Sequence variants of a nanobody designed against MepB

Target, the bacterial MepB protein: MEELNTIIMFKELENNITEFKVTNLYKDNWNDEYEALNLSVNDKSAKSRLAKKTPKKKGYFLTLWQKDQENNNTPYNYSEFKDLLIVNILDENHKGQFVFPKEVLAERSILRTNEYNGKMAFRVYPTWEDNLNVSATKAQRWQSRYFHDLTHVRDLKKIKSLYFDN

Starting nanobody, numbered sequentially along the chain: QVQLVETGGGLVQPGGSLRLSCAASGFTFSSYVMGWARQVPGKGLEWVSYIFSDGLTVYQDSVKGRFTISRDNAKSTVYLQMNSLKPEDTAVYYCATIKVNYRRFTAKASWGQGTQVTVSS

Here is the predicted structure of the unmutated complex.
């Protein structure tokens, strides 16, 4: 029930895309407010989040943290992360999905590496967001390469590229 | 009109197994998502597992690998096989049927009356 919005989005993709198969679907340990899931799409492992609009800022917010041995929140490590992070967007007028390879997340200092501490949360900016400040515009630009809009139609070529060509 | 009747609960020692059954009537069982949720004493209701009409299953992390959901559409029955039971699995377990609106991305659940599972040494 709580994660059903995200599961429905994945089922819709599976129902409409012949090669899109969802398996090994289970609730993630933490980040409950963001419909946190683990799943596989074909042979790619993924974490999933449903990002939320917030009242004072453009874009959508999500958390991506784990608990360490002392029960403190900490970023995820690149070396043990799933192949993908899927960030779903579902609001009144729009729906869409970011599909980030873990290598991109590490490049953008979201995952912890020897070089970077990582982040426990970040914002995403779908292509329909406008009037962004300079920082958010830069974020939207790099994120757009991993985004597909589901509001009206499915871009099958882009969806297959994001999930299967990496 | 939707009726869901859970059976198979009881008292079991840690490490033991139970199989819950939920007999359903009053709707087209084969086209609905079926599932289980549980009410742990002093806590809210949490979902445990779902099974879609095409057989896709979803599990709560704490039960993955120990619990198996299945359905028999011919008998309009959903099952929960619970293995390696732990004291923290003690709860009232509820069967659910879920009508999903894929266009509006909404879902409406109907619930059974529940069956008690107690895991105690």
């Amino acid at each position: 029930m709580e994660e059903l919005n995200t599961i429905i989005m994945f089922k819709e993709l599976e129902n409409n895309i012949t090669e899109f198969k969802v398996t090994n679907l289970y609730k993630d340990n933490w980040n409950d407010e963001y419909e946190a899931l683990n799943l596989s799409v074909n042979d790619k492992s993924a974490k999933s989040r449903l990002a939320k609009k917030t009242p004072k800022k453009k874009g959508y917010f999500l958390t991506l943290w784990q608990k360490d041995q002392e029960n403190n929140n900490t970023p995820y490590n690149y070396s043990e992360f799933k192949d993908l992070l899927i960030v779903n967007i579902l609001d009144e007028n729009h729906k869409g999905q970011f599909v980030f390879p873990k290598e991109v997340l590490a490049e953008r200092s979201i995952l912890r590496t020897n070089e970077y501490n990582g982040k426990m949360a970040f914002r995403v900016y779908p292509t329909w967001e406008d009037n962004l400040n300079v920082s958010a515009t830069k974020a939207q630009r790099w994120q757009s390469r991993y985004f597909h809009d589901l509001t009206h139609v499915r871009d099958l070529k882009k969806i297959k590229s994001l999930y299967f060509d990496n | 009109q939707v009726q869901l009747v859970e059976t198979g609960g009881g008292l079991v020692q840690p490490g033991g197994s139970l199989r819950l059954s939920c007999a359903a009537s009053g709707f087209t069982f084969s086209s609905y998502v079926m599932g289980w949720a549980r009410q742990v004493p002093g806590k809210g209701l949490e979902w445990v597992s779902y099974i879609f009409s095409d057989g896709l299953t979803v599990y709560q992390d704490s039960v993955k690998g120990r619990f198996t959901i299945s359905r028999d559409n011919a008998k309009s029955t959903v099952y929960l096989q619970m293995n390696s039971l732990k004291p923290e699995d003690t709860a009232v377990y509820y069967c659910a049927t879920i009508k999903v609106n894929y266009r509006r991305f909404t879902a409406k659940a109907s619930w059974g009356q529940g069956t008690q599972v107690t895991v105690s040494s």

All structures and binding effects described here were computed, and none was observed experimentally.

(1) Y50L/F105I, in CDR2 and CDR3, was expected to enhance affinity over the starting design. Y50 had touched target M1 and L4 and hydrogen-bonded to the M1 backbone, whereas L50 kept only a contact with M1. I105 retained target I8, M9 and L90, gave up E12 and K95, and added N5. Elsewhere, binder W47 exchanged target E3 for M1, and binder A107 reached target L4. Smaller aliphatic side chains may have let the nanobody settle differently against the target's N-terminal helix, although neither edit was tested alone. This variant became the template, the running best on which further edits were made.

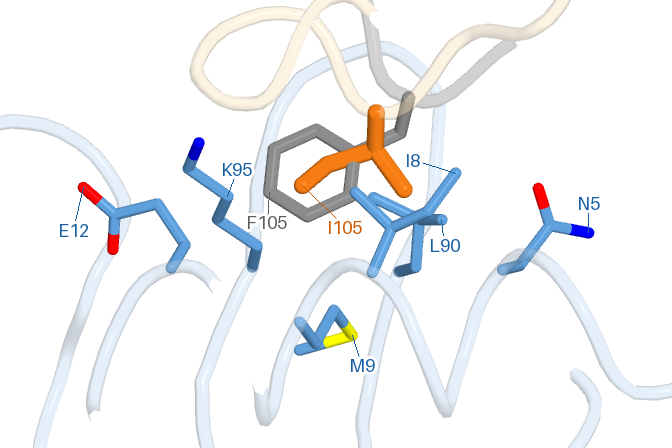
F105I beside target N5, I8, M9, E12, L90 and K95, with the old side chain gray, the new one orange and target residues blue. Dashes in these pictures mark polar contacts in a single prediction; only those that persist from model to model count as bonds in the text.

(2) T106I/A107N, both in CDR3, scored far below the template. T106 had only grazed target I8, and A107 had rested against target L4. The variant could not be placed reliably on the target, so its contacts were unknown. A larger, polar asparagine may have fitted poorly beside L4, but the isoleucine could also have been responsible.

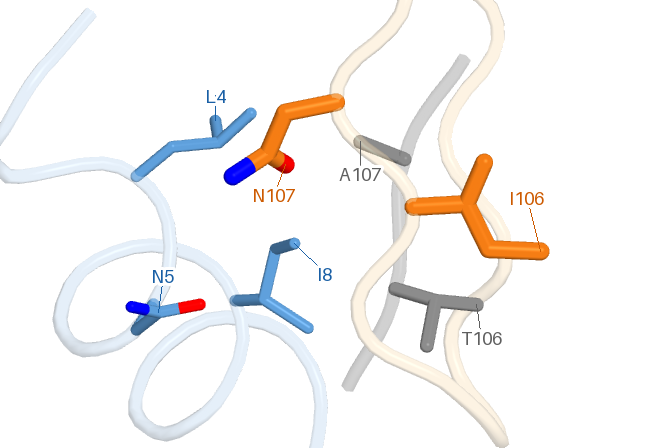
T106I/A107N with target L4, N5 and I8.

(3) I105W/T106L, in CDR3, was expected to reduce affinity greatly. W105 kept target I8, M9 and L90, lost N5, added E12, K95 and L150, and hydrogen-bonded to E12. L106, like the threonine, hardly reached target I8. Binder W47 regained target E3, while binder Y102 lost target I8. The tryptophan's wider reach may have come at the expense of its neighbours' fit, though its effect could not be separated from that of T106L.

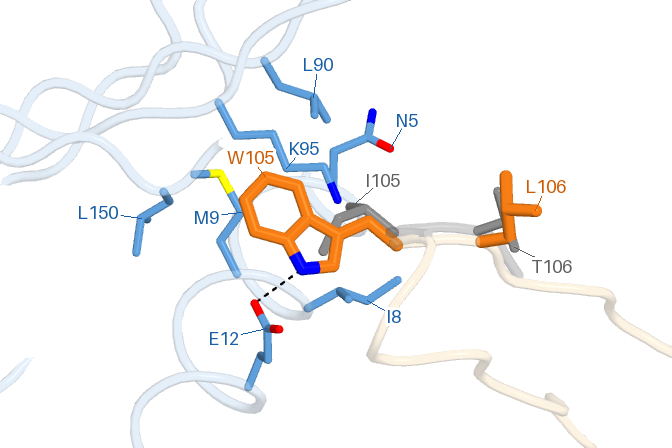
I105W/T106L with target N5, I8, M9, E12, L90, K95 and L150.

(4) With V100F/I105E in CDR3, the nanobody was much less likely to bind, by the model. Both original side chains had lain against target I8, and I105 had also met target N5, M9 and L90. No dependable binding arrangement emerged. Phenylalanine may have crowded the helix, or glutamate may have brought a charge into a largely nonpolar patch.

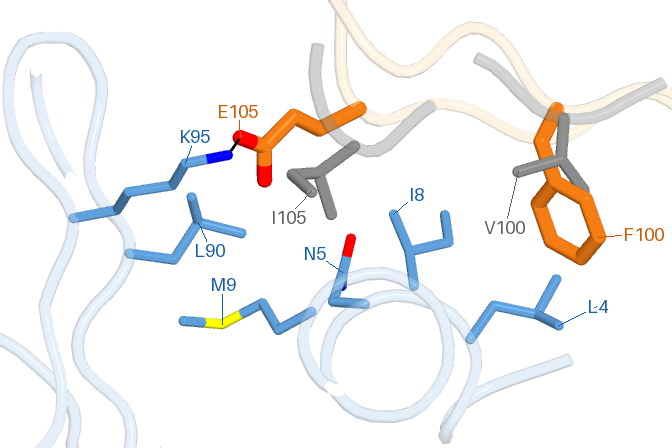
V100F/I105E with target L4, N5, I8, M9, L90 and K95.

(5) F52G/L56A, in CDR2, ranked far lower than the template. F52 had covered target I7 and K11, and L56 had bridged target K11 and V22. The variant's placement was uncertain. Together the edits removed most of the nonpolar surface around K11, whose long hydrocarbon stem can pack much like a hydrophobic residue, and this plausibly explained the drop.

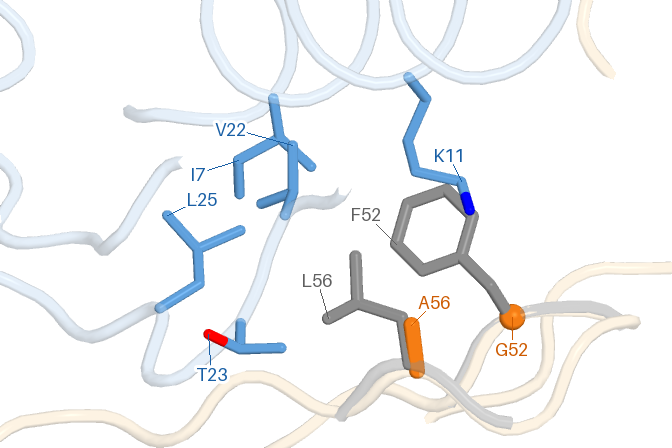
F52G/L56A laid onto the earlier design's pose, with target I7, K11, V22, T23 and L25.

(6) V58L/Y102K, spanning CDR2 and CDR3, was expected to hurt considerably. In the template, V58 touched target I7 and L25, and Y102 lay along target I8, K11 and E12. The model found no convincing orientation for the variant. Leucine preserved the nonpolar character of position 58, whereas lysine replaced a ring with a positive charge near target K11. That made Y102K the likelier cause, although this pair could not establish it.

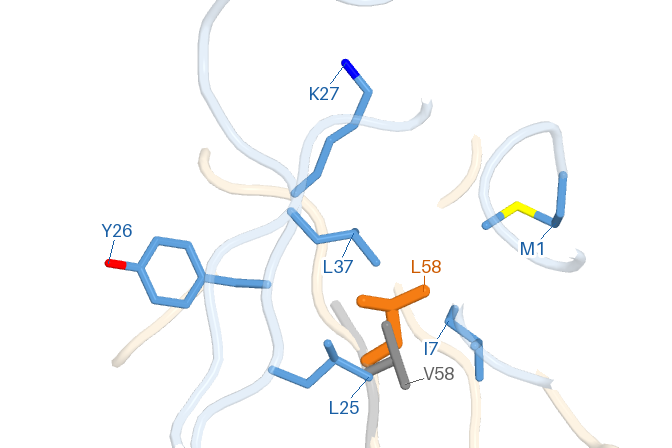
V58L with target M1, I7, L25, Y26, K27 and L37.

(7) L56I, in CDR2, scored far below the template. Leucine had contacted target K11 and V22, but isoleucine retained only K11. The two side chains are the same size, and isoleucine branches closer to the backbone. Leucine's shape therefore seemed to matter for spanning the gap between the target's helix and the loop carrying V22.

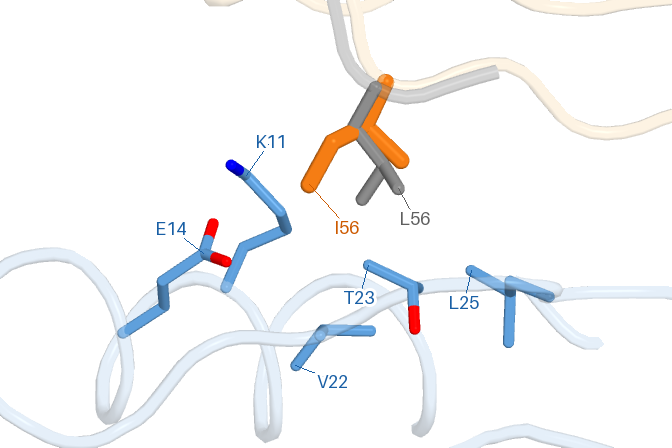
L56I with target K11, E14, V22, T23 and L25.

(8) L56S, at the same CDR2 position, was expected to reduce affinity sharply. The modelled complex was too uncertain to give new contacts. Short, polar serine probably could not replace leucine's packing against target K11 and V22. Along with the isoleucine and alanine variants, this suggested a need for both nonpolar bulk and reach.

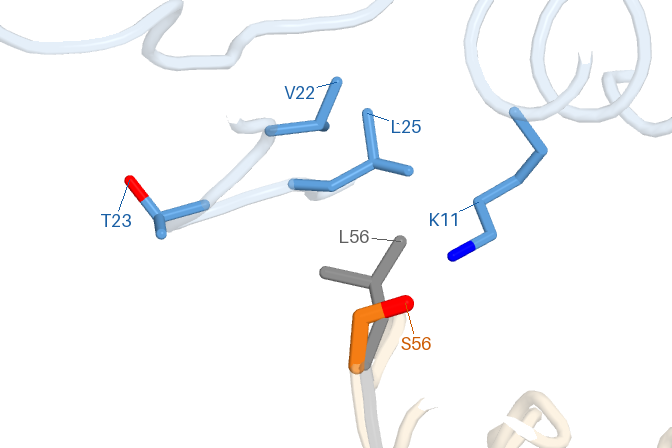
L56S laid onto the earlier design's pose, with target K11, V22, T23 and L25.

(9) By the model, D54T in CDR2 made the nanobody far less likely to bind. D54 had formed a salt bridge with target K11 while lying near the similarly charged target E14. The variant had no well-defined position on the target. Neutral threonine would remove both the attraction and the repulsion, so the result implied that the salt bridge was worth more than the nearby like charge cost.

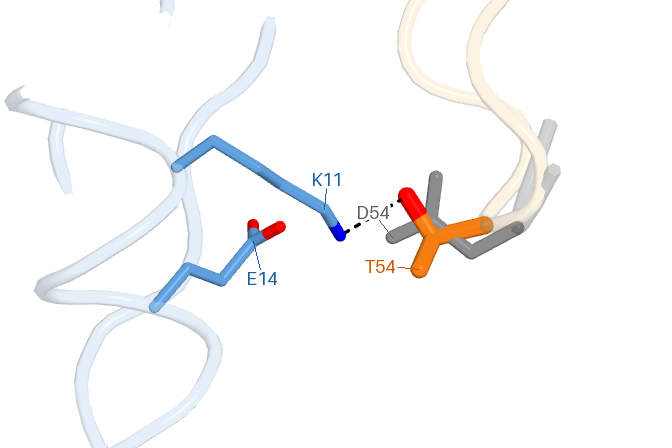
D54T with target K11 and E14.

(10) T57M/K99E, in CDR2 and CDR3, ranked higher than the template. Position 57 only brushed target L25 before and after, and position 99 had no persistent target contact as either lysine or glutamate. Binder L50, V58 and A107 lost their contacts with target M1, I7 and L4, respectively. The contacts did not explain the gain, which might have reflected loop conformation or overall charge. Both edits were carried into the new template.

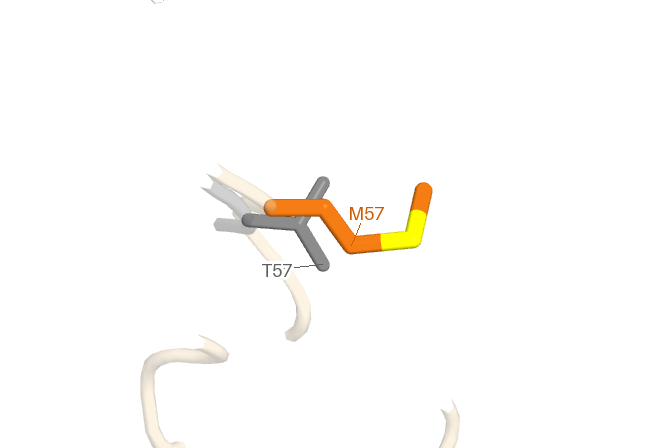
T57M, with no target residue close enough to be drawn.

(11) V58Y, in CDR2, was expected to enhance affinity. Valine had by then touched only target L25, whereas tyrosine reached I7, L25, Y26 and K27. Binder Y59 gained a backbone-to-backbone hydrogen bond with target L25, and framework residue L45 met target M1. The ring probably filled space between the target's helix and its L25–K27 loop, helping the two backbones pair. This variant became the template.

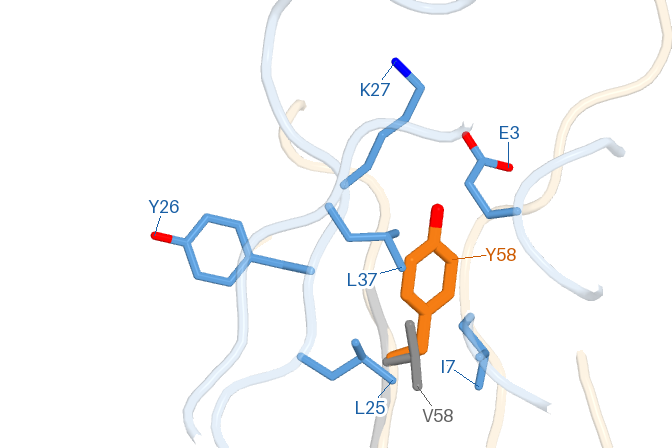
V58Y with target E3, I7, L25, Y26, K27 and L37.

(12) Y102K, in CDR3, ranked far lower than the template. Tyrosine had fitted against target I8, K11 and E12, while lysine made only glancing contact with target E12, N15 and K95. The flexible chain apparently could not substitute for the ring, and any attraction to E12 may have been offset by target K11 and K95. The result supported the suspicion that Y102K had contributed to the drop in variant 6.

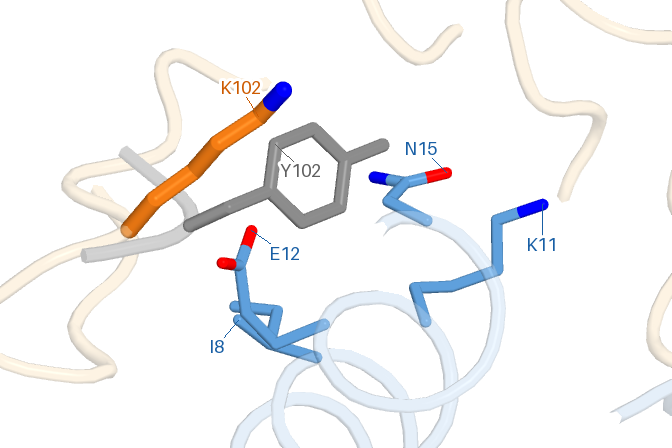
Y102K with target I8, K11, E12 and N15.

(13) L50R, in CDR2, was expected to hurt greatly. L50 was only loosely in touch with target L4 and I7, yet the arginine variant could not be positioned with any certainty. A long, charged side chain may have been hard to accommodate next to these nonpolar residues, even though the leucine itself made little contact.

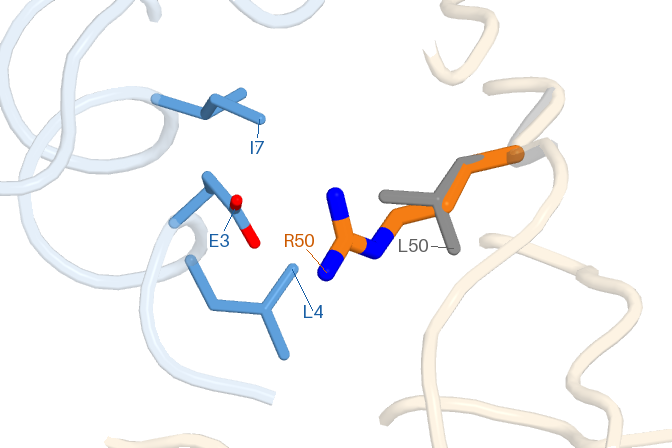
L50R laid onto the earlier design's pose, with target E3, L4 and I7.

(14) Y102S, in CDR3, scored below the template. In place of tyrosine's contacts with target I8, K11 and E12, serine merely skimmed I8. The drop was smaller than with lysine, suggesting that losing the ring was costly and that a long, positive replacement added a further penalty.

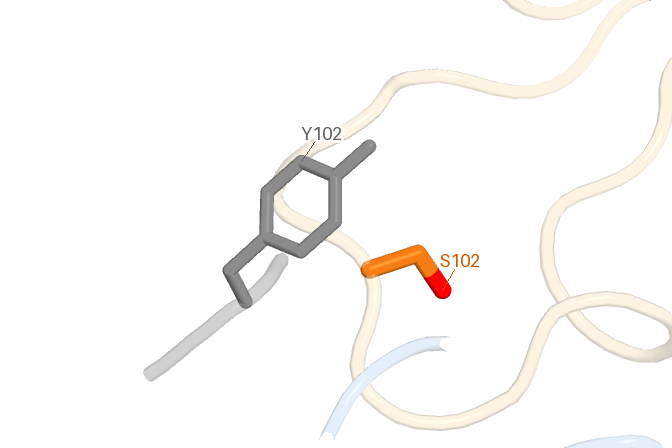
Y102S, shown with the old binder laid onto the new pose and no target residue close enough to be drawn.

(15) The L50R/I105Y variant, edited in CDR2 and CDR3, was far less likely to bind, by the model. L50 had lain at the edge of target L4 and I7, and I105 had sat against target N5, I8, M9 and L90. No trustworthy complex was obtained. Because L50R alone had already caused a large drop, the variant said little about tyrosine at 105.

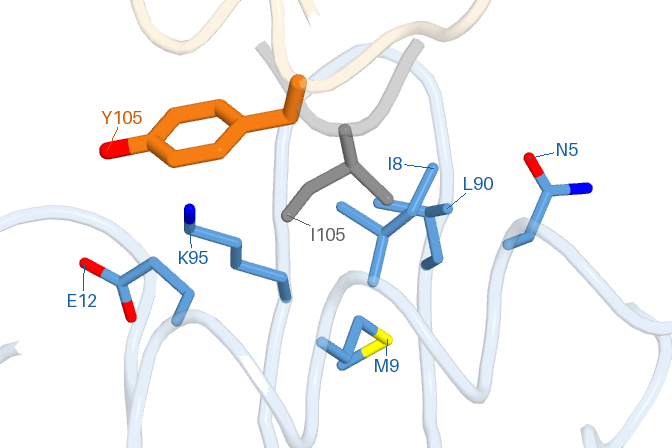
I105Y laid onto the earlier design's pose, with target N5, I8, M9, E12, L90 and K95.

(16) D54W, in CDR2, was expected to reduce affinity substantially. The edit removed the carboxylate that had paired with target K11 near E14, and the variant's orientation was unresolved. Small threonine and large tryptophan had both fared poorly here, which pointed to the lost charge as the common cause.

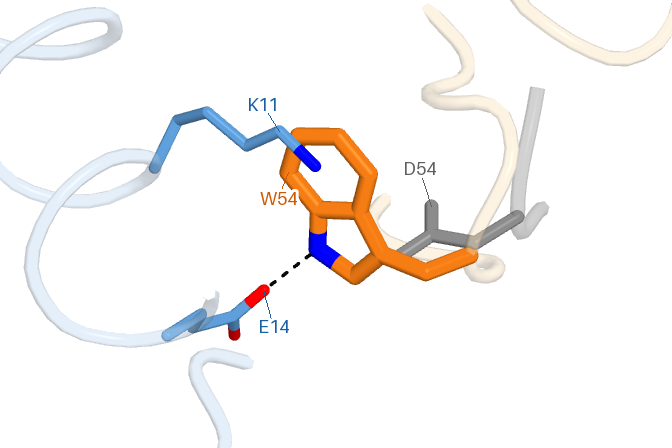
D54W with target K11 and E14.

The best design was variant 11, which carried Y50L/T57M/V58Y/K99E/F105I. It ranked far higher than the starting nanobody, and its interface was predicted with confidence.

Final nanobody: QVQLVETGGGLVQPGGSLRLSCAASGFTFSSYVMGWARQVPGKGLEWVSLIFSDGLMYYQDSVKGRFTISRDNAKSTVYLQMNSLKPEDTAVYYCATIEVNYRRITAKASWGQGTQVTVSS

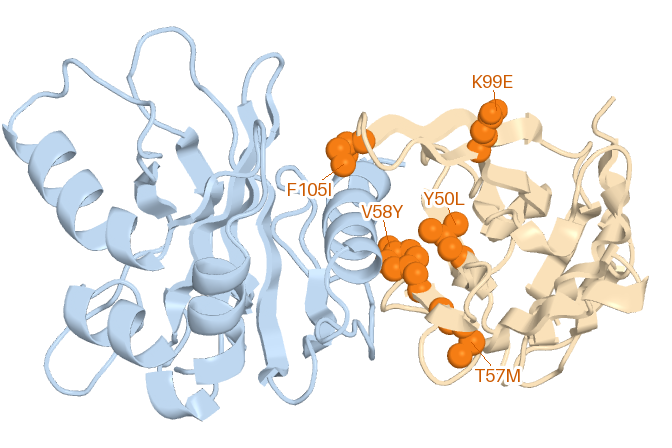
The whole final complex, with the target pale blue, the binder pale orange and side chains that differ from the start as orange spheres.

Overall, the predictions favored a binder that covered MepB's N-terminal helix and the loop running from V22 to N29. Around target K11, they favored a negative charge at binder position 54 and leucine at 56, with F52 and the aromatic Y102 completing the packing. Tyrosine at 58 linked target I7 to the L25–K27 loop, where binder Y59 paired backbone to backbone. Compact nonpolar residues, V100 and I105, lay over target I8, with I105 extending to M9 and L90, although the evidence for these two came only from paired edits. Framework residues L45, W47 and W111 surrounded target M1.

The predictions disfavored removing the charge at binder position 54, shortening or reshaping L56, replacing Y102 with lysine or serine, and putting arginine at 50. Paired edits that enlarged side chains at 100 and 105–107 also ranked much lower, even in the case where the new residue touched more of the target.